The target is a GFA family protein from Lysobacter enzymogenes.

Target sequence: MRTSLARNDVTESAIRGTCHCGTVEIVLATFPSTITECNCSLCRRYGVLWAYVEADQVLELPDPGLTDAYAWNGQNVDFLRCRDCGCITHWVPRKKGRTSRGINARIFDPELVAQSKRIFRDGANK

Starting nanobody, numbered sequentially along the chain: DVQLVESGGGLVQPGGSLRLSCAASESNFGNFAWAWYRQGPGEQRELVAVIYIRGETAYADSVKGRFTISRDNAKNMVYLLMSNLRPEDTAVYYCNRRGGSPWGQGTQVTVSS

Structure prediction before any mutation:
């Protein structure tokens, strides 16, 4: 029953990002004004810029069957990638009660990324 | 430079059926998920159905059980079989790959007694 696409009422202001092949789509209510570059071992290899959002800003996430997960280090989050083209798309917390999400900002229109303030996070030396 | 040509629309009575076709000039057709969208009078364009690379499908609740999306990778075609049509299904129907490309002109479906 993962076949429901229940976002018929999403406004034109909603911000949509997809992986390269289109299997994974993520819909945000608004695009964050800041994006974060992290230099930790995993993030530097992904080459990702994180848009950190709360769950209520995420209007749509892909069904779990459309992504593969990777968890490493303290296993606090699942890093998700498209099962077909391999694009890193987002992470979700593993612990109940955490509402934060990280979305790969680069799956969205590059103009949105260019307008956002880039913040550096020194994950390699924490 | 993807070109999309939708066809198969028309005037049909409630309860009727139509089969929409989408011809795509996409050399990497098989590497994308494809979808049908529709736009009713005065409404925003809405997602109707998706067909993924591995063949799984997903549908808007309003059409689940009545519509069937399919694809033919050898012919670069996407189809939408619509059954038990209702007046609220009246719209211009568009195909597109997920992730976007320029829209085609769409094909009008009108369900009226």
């Amino acid at each position: 029953m993962r076949t429901s696409l229940a976002r018929n009422d999403v406004t034109e202001s909603a911000i949509r990002g997809t992986c390269h092949c289109g299997t994974v789509e993520i819909v945000l209510a608004t695009f964050p004004s800041t994006i974060t570059e992290c230099n930790c071992s995993l993030c530097r290899r992904y080459g990702v810029l994180w848009a950190y959002v709360e769950a209520d800003q995420v209007l749509e996430l892909p069904d779990p069957g459309l992504t593969d997960a990777y968890a490493w280090n303290g296993q606090n989050v699942d890093f998700l990638r498209c099962r077909d083209c391999g694009c890193i798309t987002h992470w979700v917390p593993r612990k109940k009660g955490r509402t934060s999400r990280g979305i790969n900002a680069r799956i969205f229109d590059p103009e949105l990324v260019a307008q956002s303030k880039r913040i550096f996070r020194d994950g390699a030396n924490k | 430079d993807v070109q999309l040509v939708e066809s198969g629309g028309g005037l049909v009575q409630p309860g009727g059926s139509l089969r929409l076709s989408c011809a795509a000039s996409e050399s990497n057709f098989g590497n994308f998920a494809w979808a049908w969208y529709r736009q009713g009078p005065g409404e925003q364009r809405e997602l109707v159905a998706v067909i993924y690379i591995r063949g799984e499908t997903a549908y808007a609740d309003s059409v689940k059980g009545r519509f069937t999306i399919s694809r033919d990778n050898a012919k670069n075609m996407v189809y939408l079989l619509m059954s038990n049509l209702r007046p609220e299904d009246t719209a211009v129907y568009y195909c597109n790959r997920r992730g976007g490309s320029p829209w085609g002109q769409g094909t009008q479906v009108t369900v009226s007694s």

No experiment stands behind these structures or binding outcomes; all are predictions.

The first mutant is N31R/A58N/R98N. In the starting binder, our current lead, N31 grazes target C21, A58 rests on target L5, and R98 lies against target G22 and forms a salt bridge with E25. In our computational screen, the replacements are predicted to weaken binding greatly. R31 still only grazes C21, N58 has no steady partner, and N98 hydrogen-bonds to the G22 backbone. Losing the charge pair with E25 is a plausible cause, though this mutant cannot isolate it.

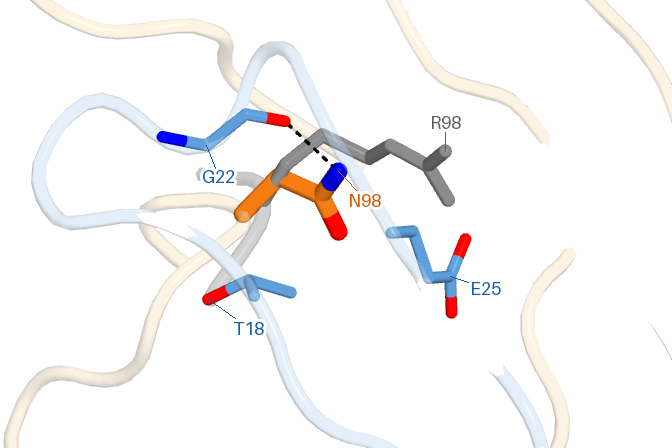
R98N near target T18, G22 and E25, with the old side chain gray, the new one orange and target residues blue. Here and below, any dashes link polar atoms that lie close in one sampled model; a bond that most other predictions lack is treated as absent in the text.

Next is N31L/Y52Q/T57W. Binder N31 is at the edge of target C21, Y52 in CDR2 packs against target T23 and L66, and T57 has no steady contact. The combination appears, in the prediction, to impair binding severely. No reliable pose emerges, so removal of the aromatic ring and added bulk at 57 both remain suspects.

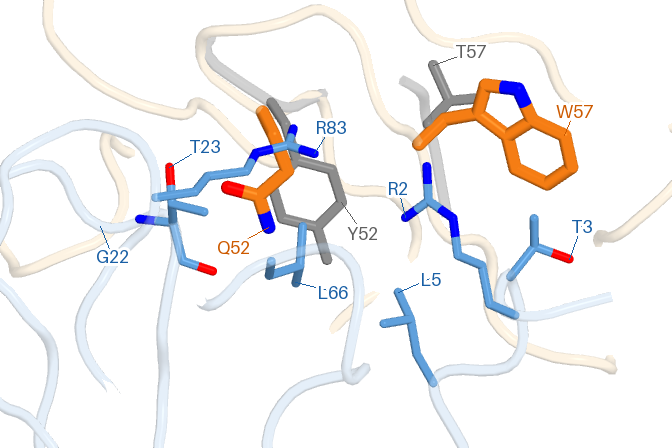
Y52Q and T57W laid onto the lead's pose, near target T3, L5, T23 and L66.

In N31R/I53P/G99N, binder N31 again starts out brushing target C21, while I53 packs against target C21 and D84, and G99 in CDR3 skims target T18. For this mutant, the predicted strength of binding grows. R31 remains marginal, P53 keeps only the D84 contact, and N99 packs against target H20 and hydrogen-bonds to its backbone. Binder T57 and K64 also gain hydrogen bonds to target T3 and S4, respectively. The new amide anchor may help, as may proline stiffening CDR2, but the credit cannot be divided. This becomes the current lead.

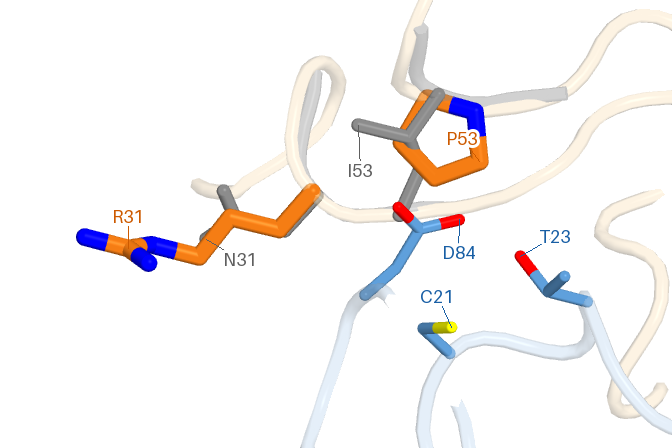
I53P and N31R beside target C21, T23 and D84.

A58N now comes alone, replacing the binder methyl group that rests on target L5. The mutant is expected to bind on par with the current lead. N58 only brushes target D63, and hydrogen bonds from binder T57, Y59 and D61 to target T3, L5 and S4 disappear. The contacts do not explain why these losses cost so little. The lead keeps A58.

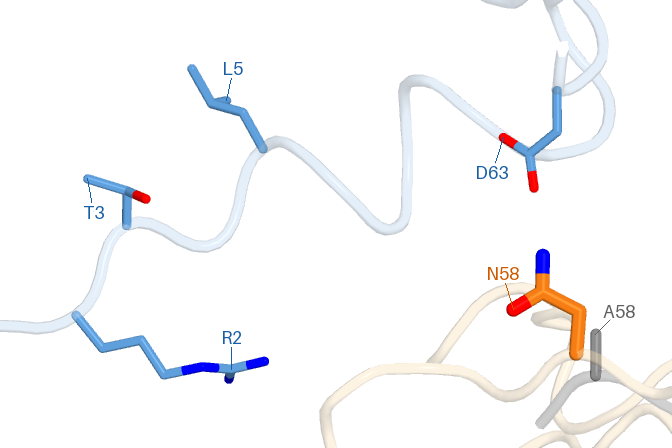
A58N among target R2, T3, L5 and D63.

E56V replaces the CDR2 glutamate that forms a salt bridge with target R83. Provided V56 is present, the binder's hold is expected to loosen sharply. Valine finds no steady partner, and the hydrogen bond from the binder T57 backbone to target T3 goes, although binder R54 now packs against target D84. The missing negative charge opposite R83 is the likely reason.

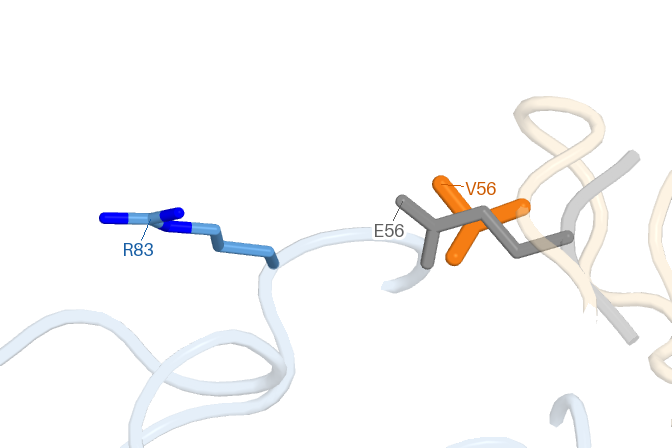
E56V opposite target R83.

Y52I/R54G/Y59G alters CDR2 along its length. Binder Y52 covers target T23 and L66. R54 forms a salt bridge with target D84 and, despite their like charges, packs against target R83 while hydrogen-bonding to its backbone. Y59 leans on target R2 and pairs through its main chain with T3 and L5. What these replacements do to modelled binding is weaken it drastically. The complex cannot be placed with confidence, perhaps because so much side-chain surface goes at once and glycines slacken the chain.

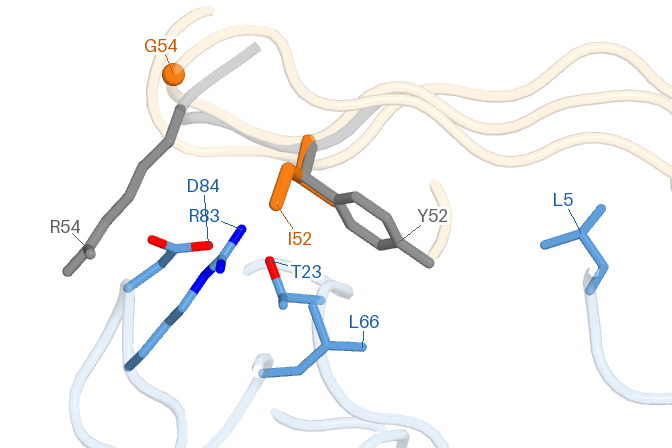
Y52I and R54G superimposed on the lead's pose, with target T23, L66, R83 and D84.

E56Q/A58L/R98H replaces the binder's partners for target R83 (E56), L5 (A58), and G22 and E25 (R98). The mutant is predicted to show much weaker binding. There is no trustworthy pose to inspect. Glutamine is neutral and histidine mostly so, which would compromise both salt bridges, and the larger leucine may add crowding.

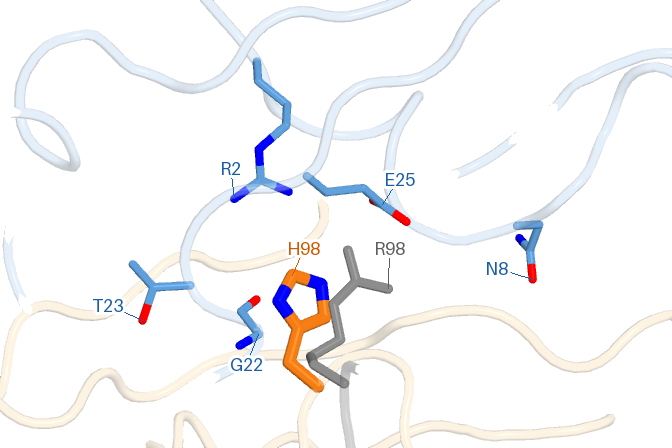
R98H near target G22, T23 and E25.

N99H replaces the binder asparagine that packs against target H20 and hydrogen-bonds to its backbone. It appears to impair predicted binding. H99 keeps the packing but loses the hydrogen bond, suggesting that the amide places a polar group where the ring cannot. The lead keeps N99.

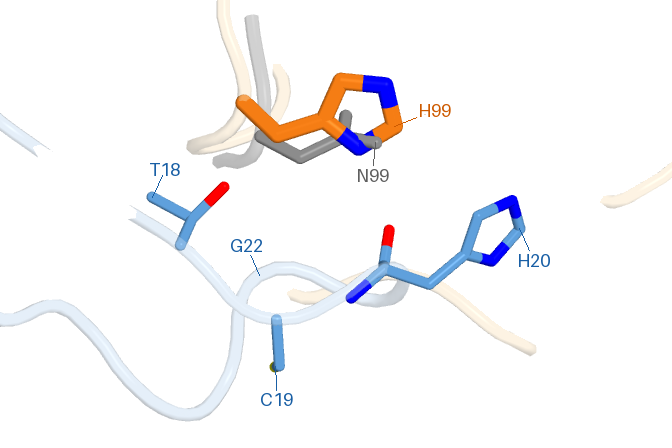
N99H beside target T18, C19, H20 and G22.

In R31I/Y52R/E56Y, the outgoing binder residues are R31, just reaching target C21, Y52, on target T23 and L66, and E56, paired with target R83. For this mutant, computed binding strength shrinks greatly. I31 stays marginal, R52 keeps the packing and adds a hydrogen bond to the T23 backbone, and Y56 lies against L66. Binder V50 leaves target L5, and binder R98 comes close to the like-charged target R16. The new contacts probably cannot offset these changes and the lost R83 salt bridge.

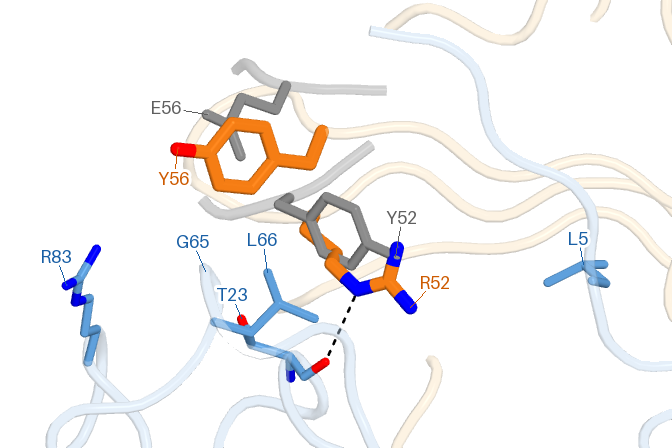
Y52R and E56Y with target L5, T23, L66 and R83.

P53Y puts an aromatic ring in place of the binder proline that packs against target D84. The mutant is predicted to bind more weakly than the current lead. Y53 still packs against D84, and binder R54 now does too, so the contacts offer no clear explanation. Proline may hold the loop in a more suitable shape.

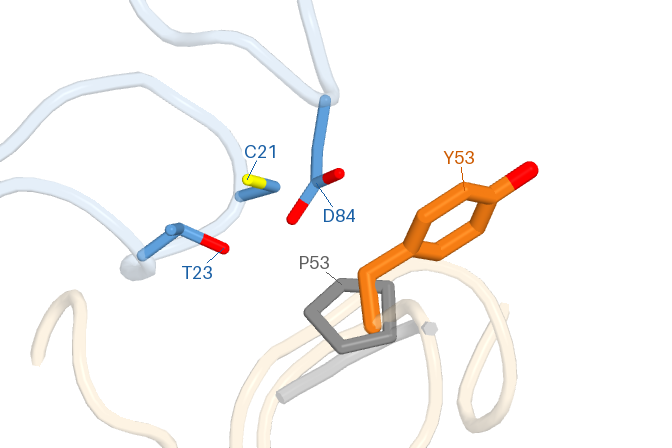
P53Y near target C21, T23 and D84.

R54E reverses the charge of the binder residue that pairs with target D84 and holds the R83 backbone. With this replacement present, the binder's hold is predicted to loosen dramatically. No dependable pose is found. An acid might seem suited to the nearby R83, but it would face the negative D84 and could not donate arginine's hydrogen bond, which probably matters more.

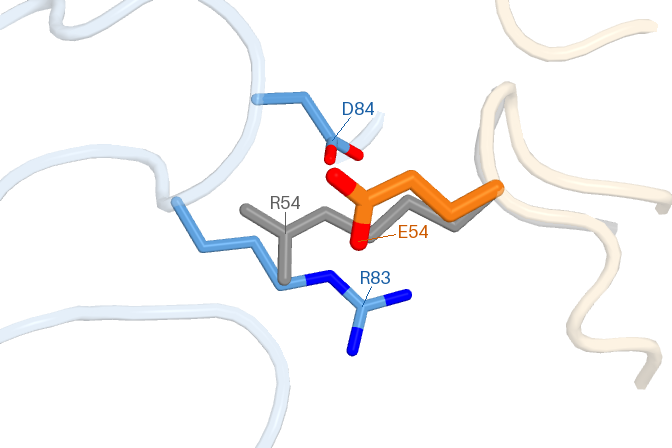
R54E overlaid on the lead's pose, facing target R83 and D84.

F32Y/E56L/Y59K changes binder F32, the CDR1 ring against target H20 and C21, along with E56, the partner of target R83, and Y59, which runs beside target R2, T3 and L5. Their computed effect is to weaken binding greatly. The placement is too uncertain for reading contacts. Removing the acid at 56 could suffice, judging by E56V, and lysine near R2 may add repulsion.

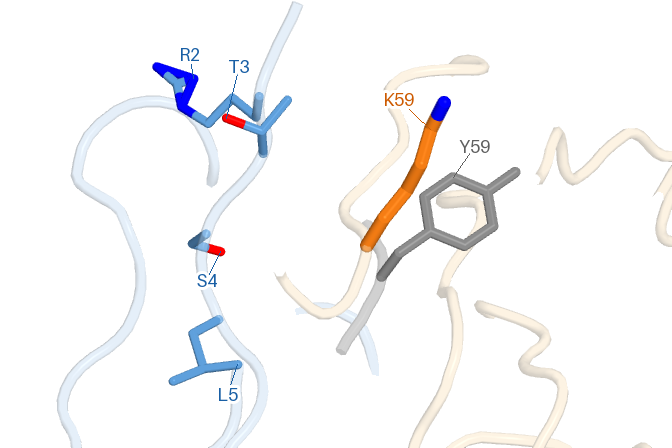
Y59K alongside target R2, T3, S4 and L5.

Next comes R31E/A33L/Y59A. Binder R31 brushes target C21, A33 makes a main-chain hydrogen bond with C21 and sits against target G22, and Y59 packs on target R2 while pairing with T3 and L5. In our screen, these replacements are predicted to give far weaker binding. The model settles on no convincing arrangement. Leucine may not fit where the backbones approach so closely, but the other replacements could contribute.

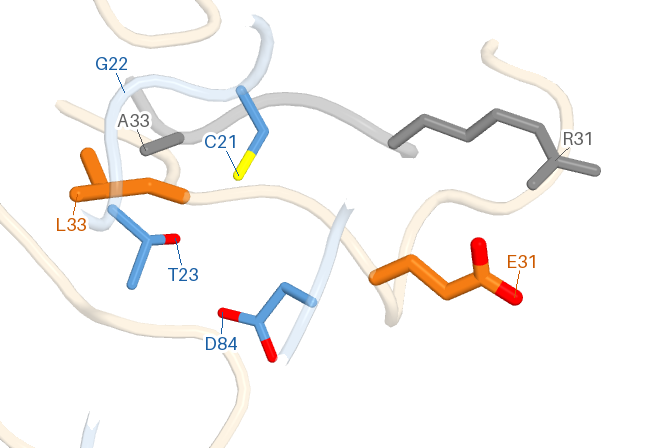
A33L and R31E near target C21, G22, T23 and D84.

R54Q/E56N/R98Y neutralizes the binder residues that form salt bridges with target D84, R83 and E25, respectively. In the model, this appears to impair binding heavily. No credible pose remains, which suggests that uncharged polar groups are poor substitutes for this set of charges.

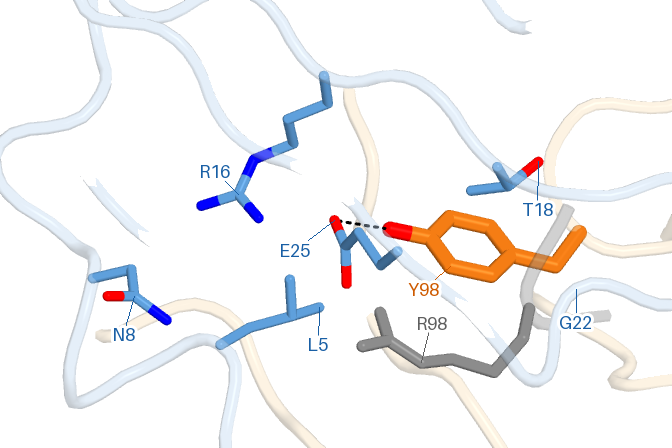
R98Y with target R16, T18, G22 and E25.

Y52R/P53V/R54I rewrites consecutive binder residues: Y52 on target T23 and L66, P53 on target D84, and R54 on both R83 and D84. For this mutant, the expected strength of binding falls steeply. The pose is unresolved. Isoleucine cannot supply the polar contacts of R54, and a positive charge at 52 apparently does not compensate.

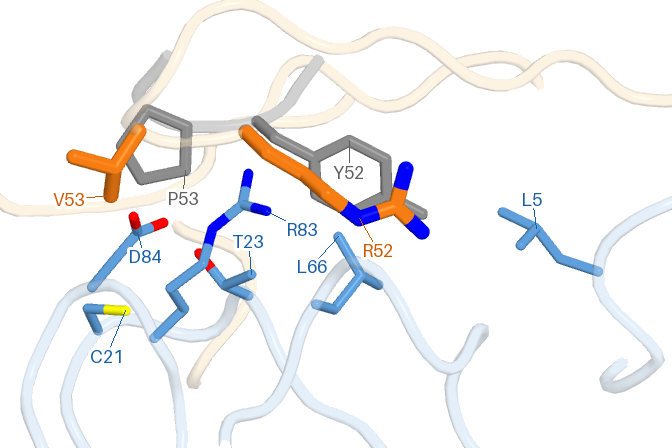
Y52R and P53V near target T23, L66, R83 and D84.

F32R replaces only the binder ring that packs against target H20 and C21. The mutant is expected to show weaker binding than the current lead. R32 trades that packing for a hydrogen bond to the H20 backbone, while binder N99 lets go of H20 and moves against target T18. Binder R98 gains a hydrogen bond to the target G22 backbone, and binder T57 loses one to target T3. The ring probably provides both nonpolar cover and a setting in which N99 can engage H20.

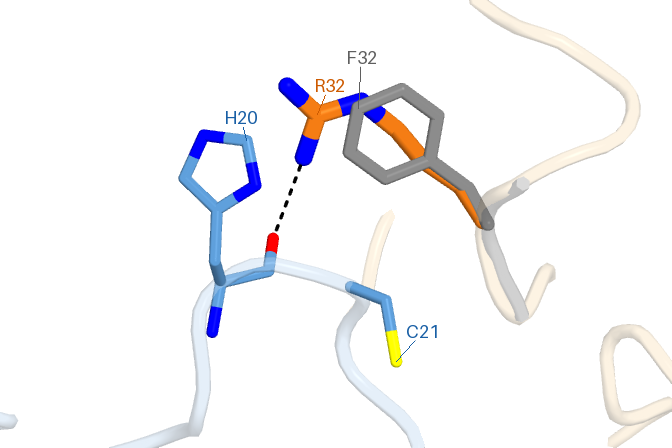
F32R beside target H20 and C21.

R31N/Y52G/Y59R restores the original asparagine at the fringe of target C21 and removes the binder tyrosines that lie against target T23 and L66 (Y52) and R2 (Y59). With these replacements, the predicted hold loosens greatly. No pose is well supported. Glycine presumably leaves T23 and L66 uncovered, and R59 would bring a like charge toward R2.

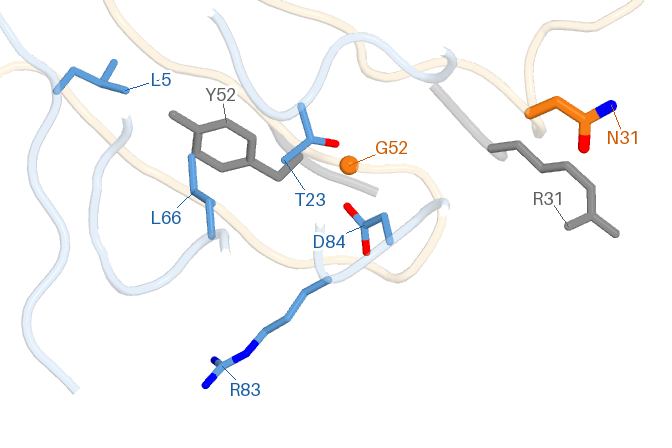
Y52G and R31N mapped onto the lead's pose, with target L5, T23, L66, R83 and D84.

E56D shortens by one methylene the binder acid that pairs with target R83. What it does to predicted binding is strengthen it. D56 keeps the salt bridge, and neighboring binder T57 gains a main-chain hydrogen bond with target M1 while giving up a hydrogen bond to T3, although its main chain is still paired with that of T3. The shorter acid may preserve the charge pair while letting CDR2 settle against the target's N-terminus. This becomes the current lead.

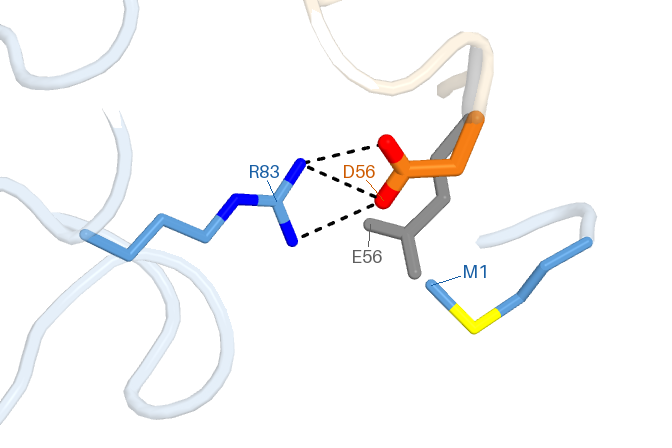
E56D with target M1 and R83.

R98Y, on its own, replaces the CDR3 arginine that lies against target G22 and pairs with E25. It is predicted to weaken binding greatly. Y98 only skims G22, T23 and E25, and the pose shifts: binder Q44 leaves target E12, and binder T57 loses its main-chain pairing with target M1 and T3. The E25 salt bridge seems to help position the whole nanobody. The lead keeps R98.

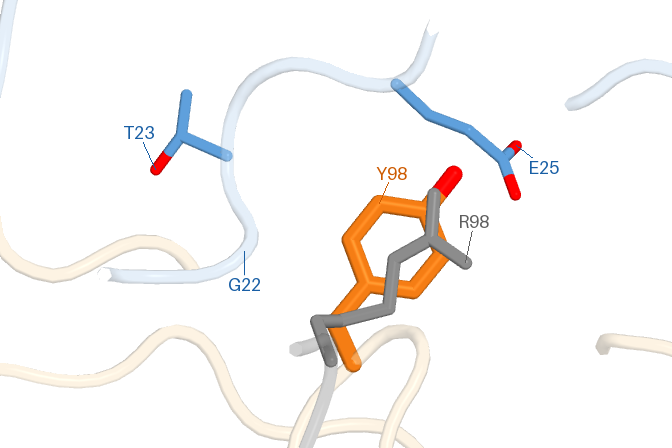
R98Y near target G22, T23 and E25.

The best design overall is N31R/I53P/E56D/G99N, which has a confidently modelled interface and is predicted to bind far better than the start.

Final sequence: DVQLVESGGGLVQPGGSLRLSCAASESNFGRFAWAWYRQGPGEQRELVAVIYPRGDTAYADSVKGRFTISRDNAKNMVYLLMSNLRPEDTAVYYCNRRNGSPWGQGTQVTVSS

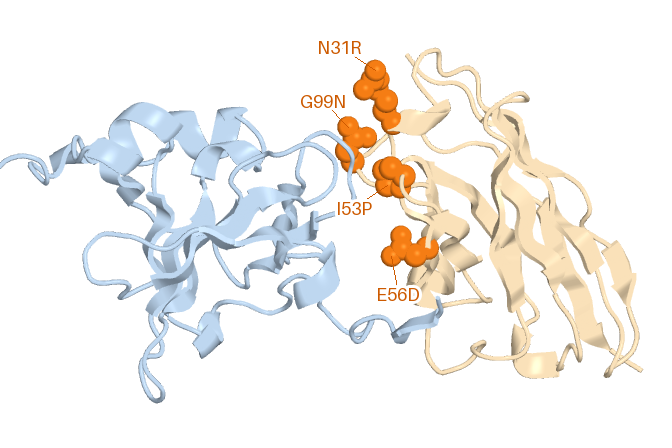
The final complex, with the target pale blue, the binder pale orange and side chains that differ from the start as orange spheres.

For this target, the predictions favor complementary charges: binder arginines at 54 and 98, facing target D84 and E25, and an acid at 56 facing target R83, preferably aspartate. At the target's H20–G22 loop, they favor phenylalanine at binder position 32 and the asparagine amide at 99. Proline is preferred to tyrosine at 53.

The modelled interface also rests on binder A33 close against target C21 and G22, Y52 over target T23 and L66, L47 and V50 on target L5, and binder residues 57–59 running along the target's N-terminal segment. Keeping a small side chain at 33 and tyrosines at 52 and 59 is prudent, although these were changed only in combinations. Position 31 makes little contact, and 58 tolerates asparagine.

The predictions argue most strongly against removing or reversing the paired charges, and also against trading the packing of F32 or the hydrogen bond of N99 for a side chain that merely reaches the same spot.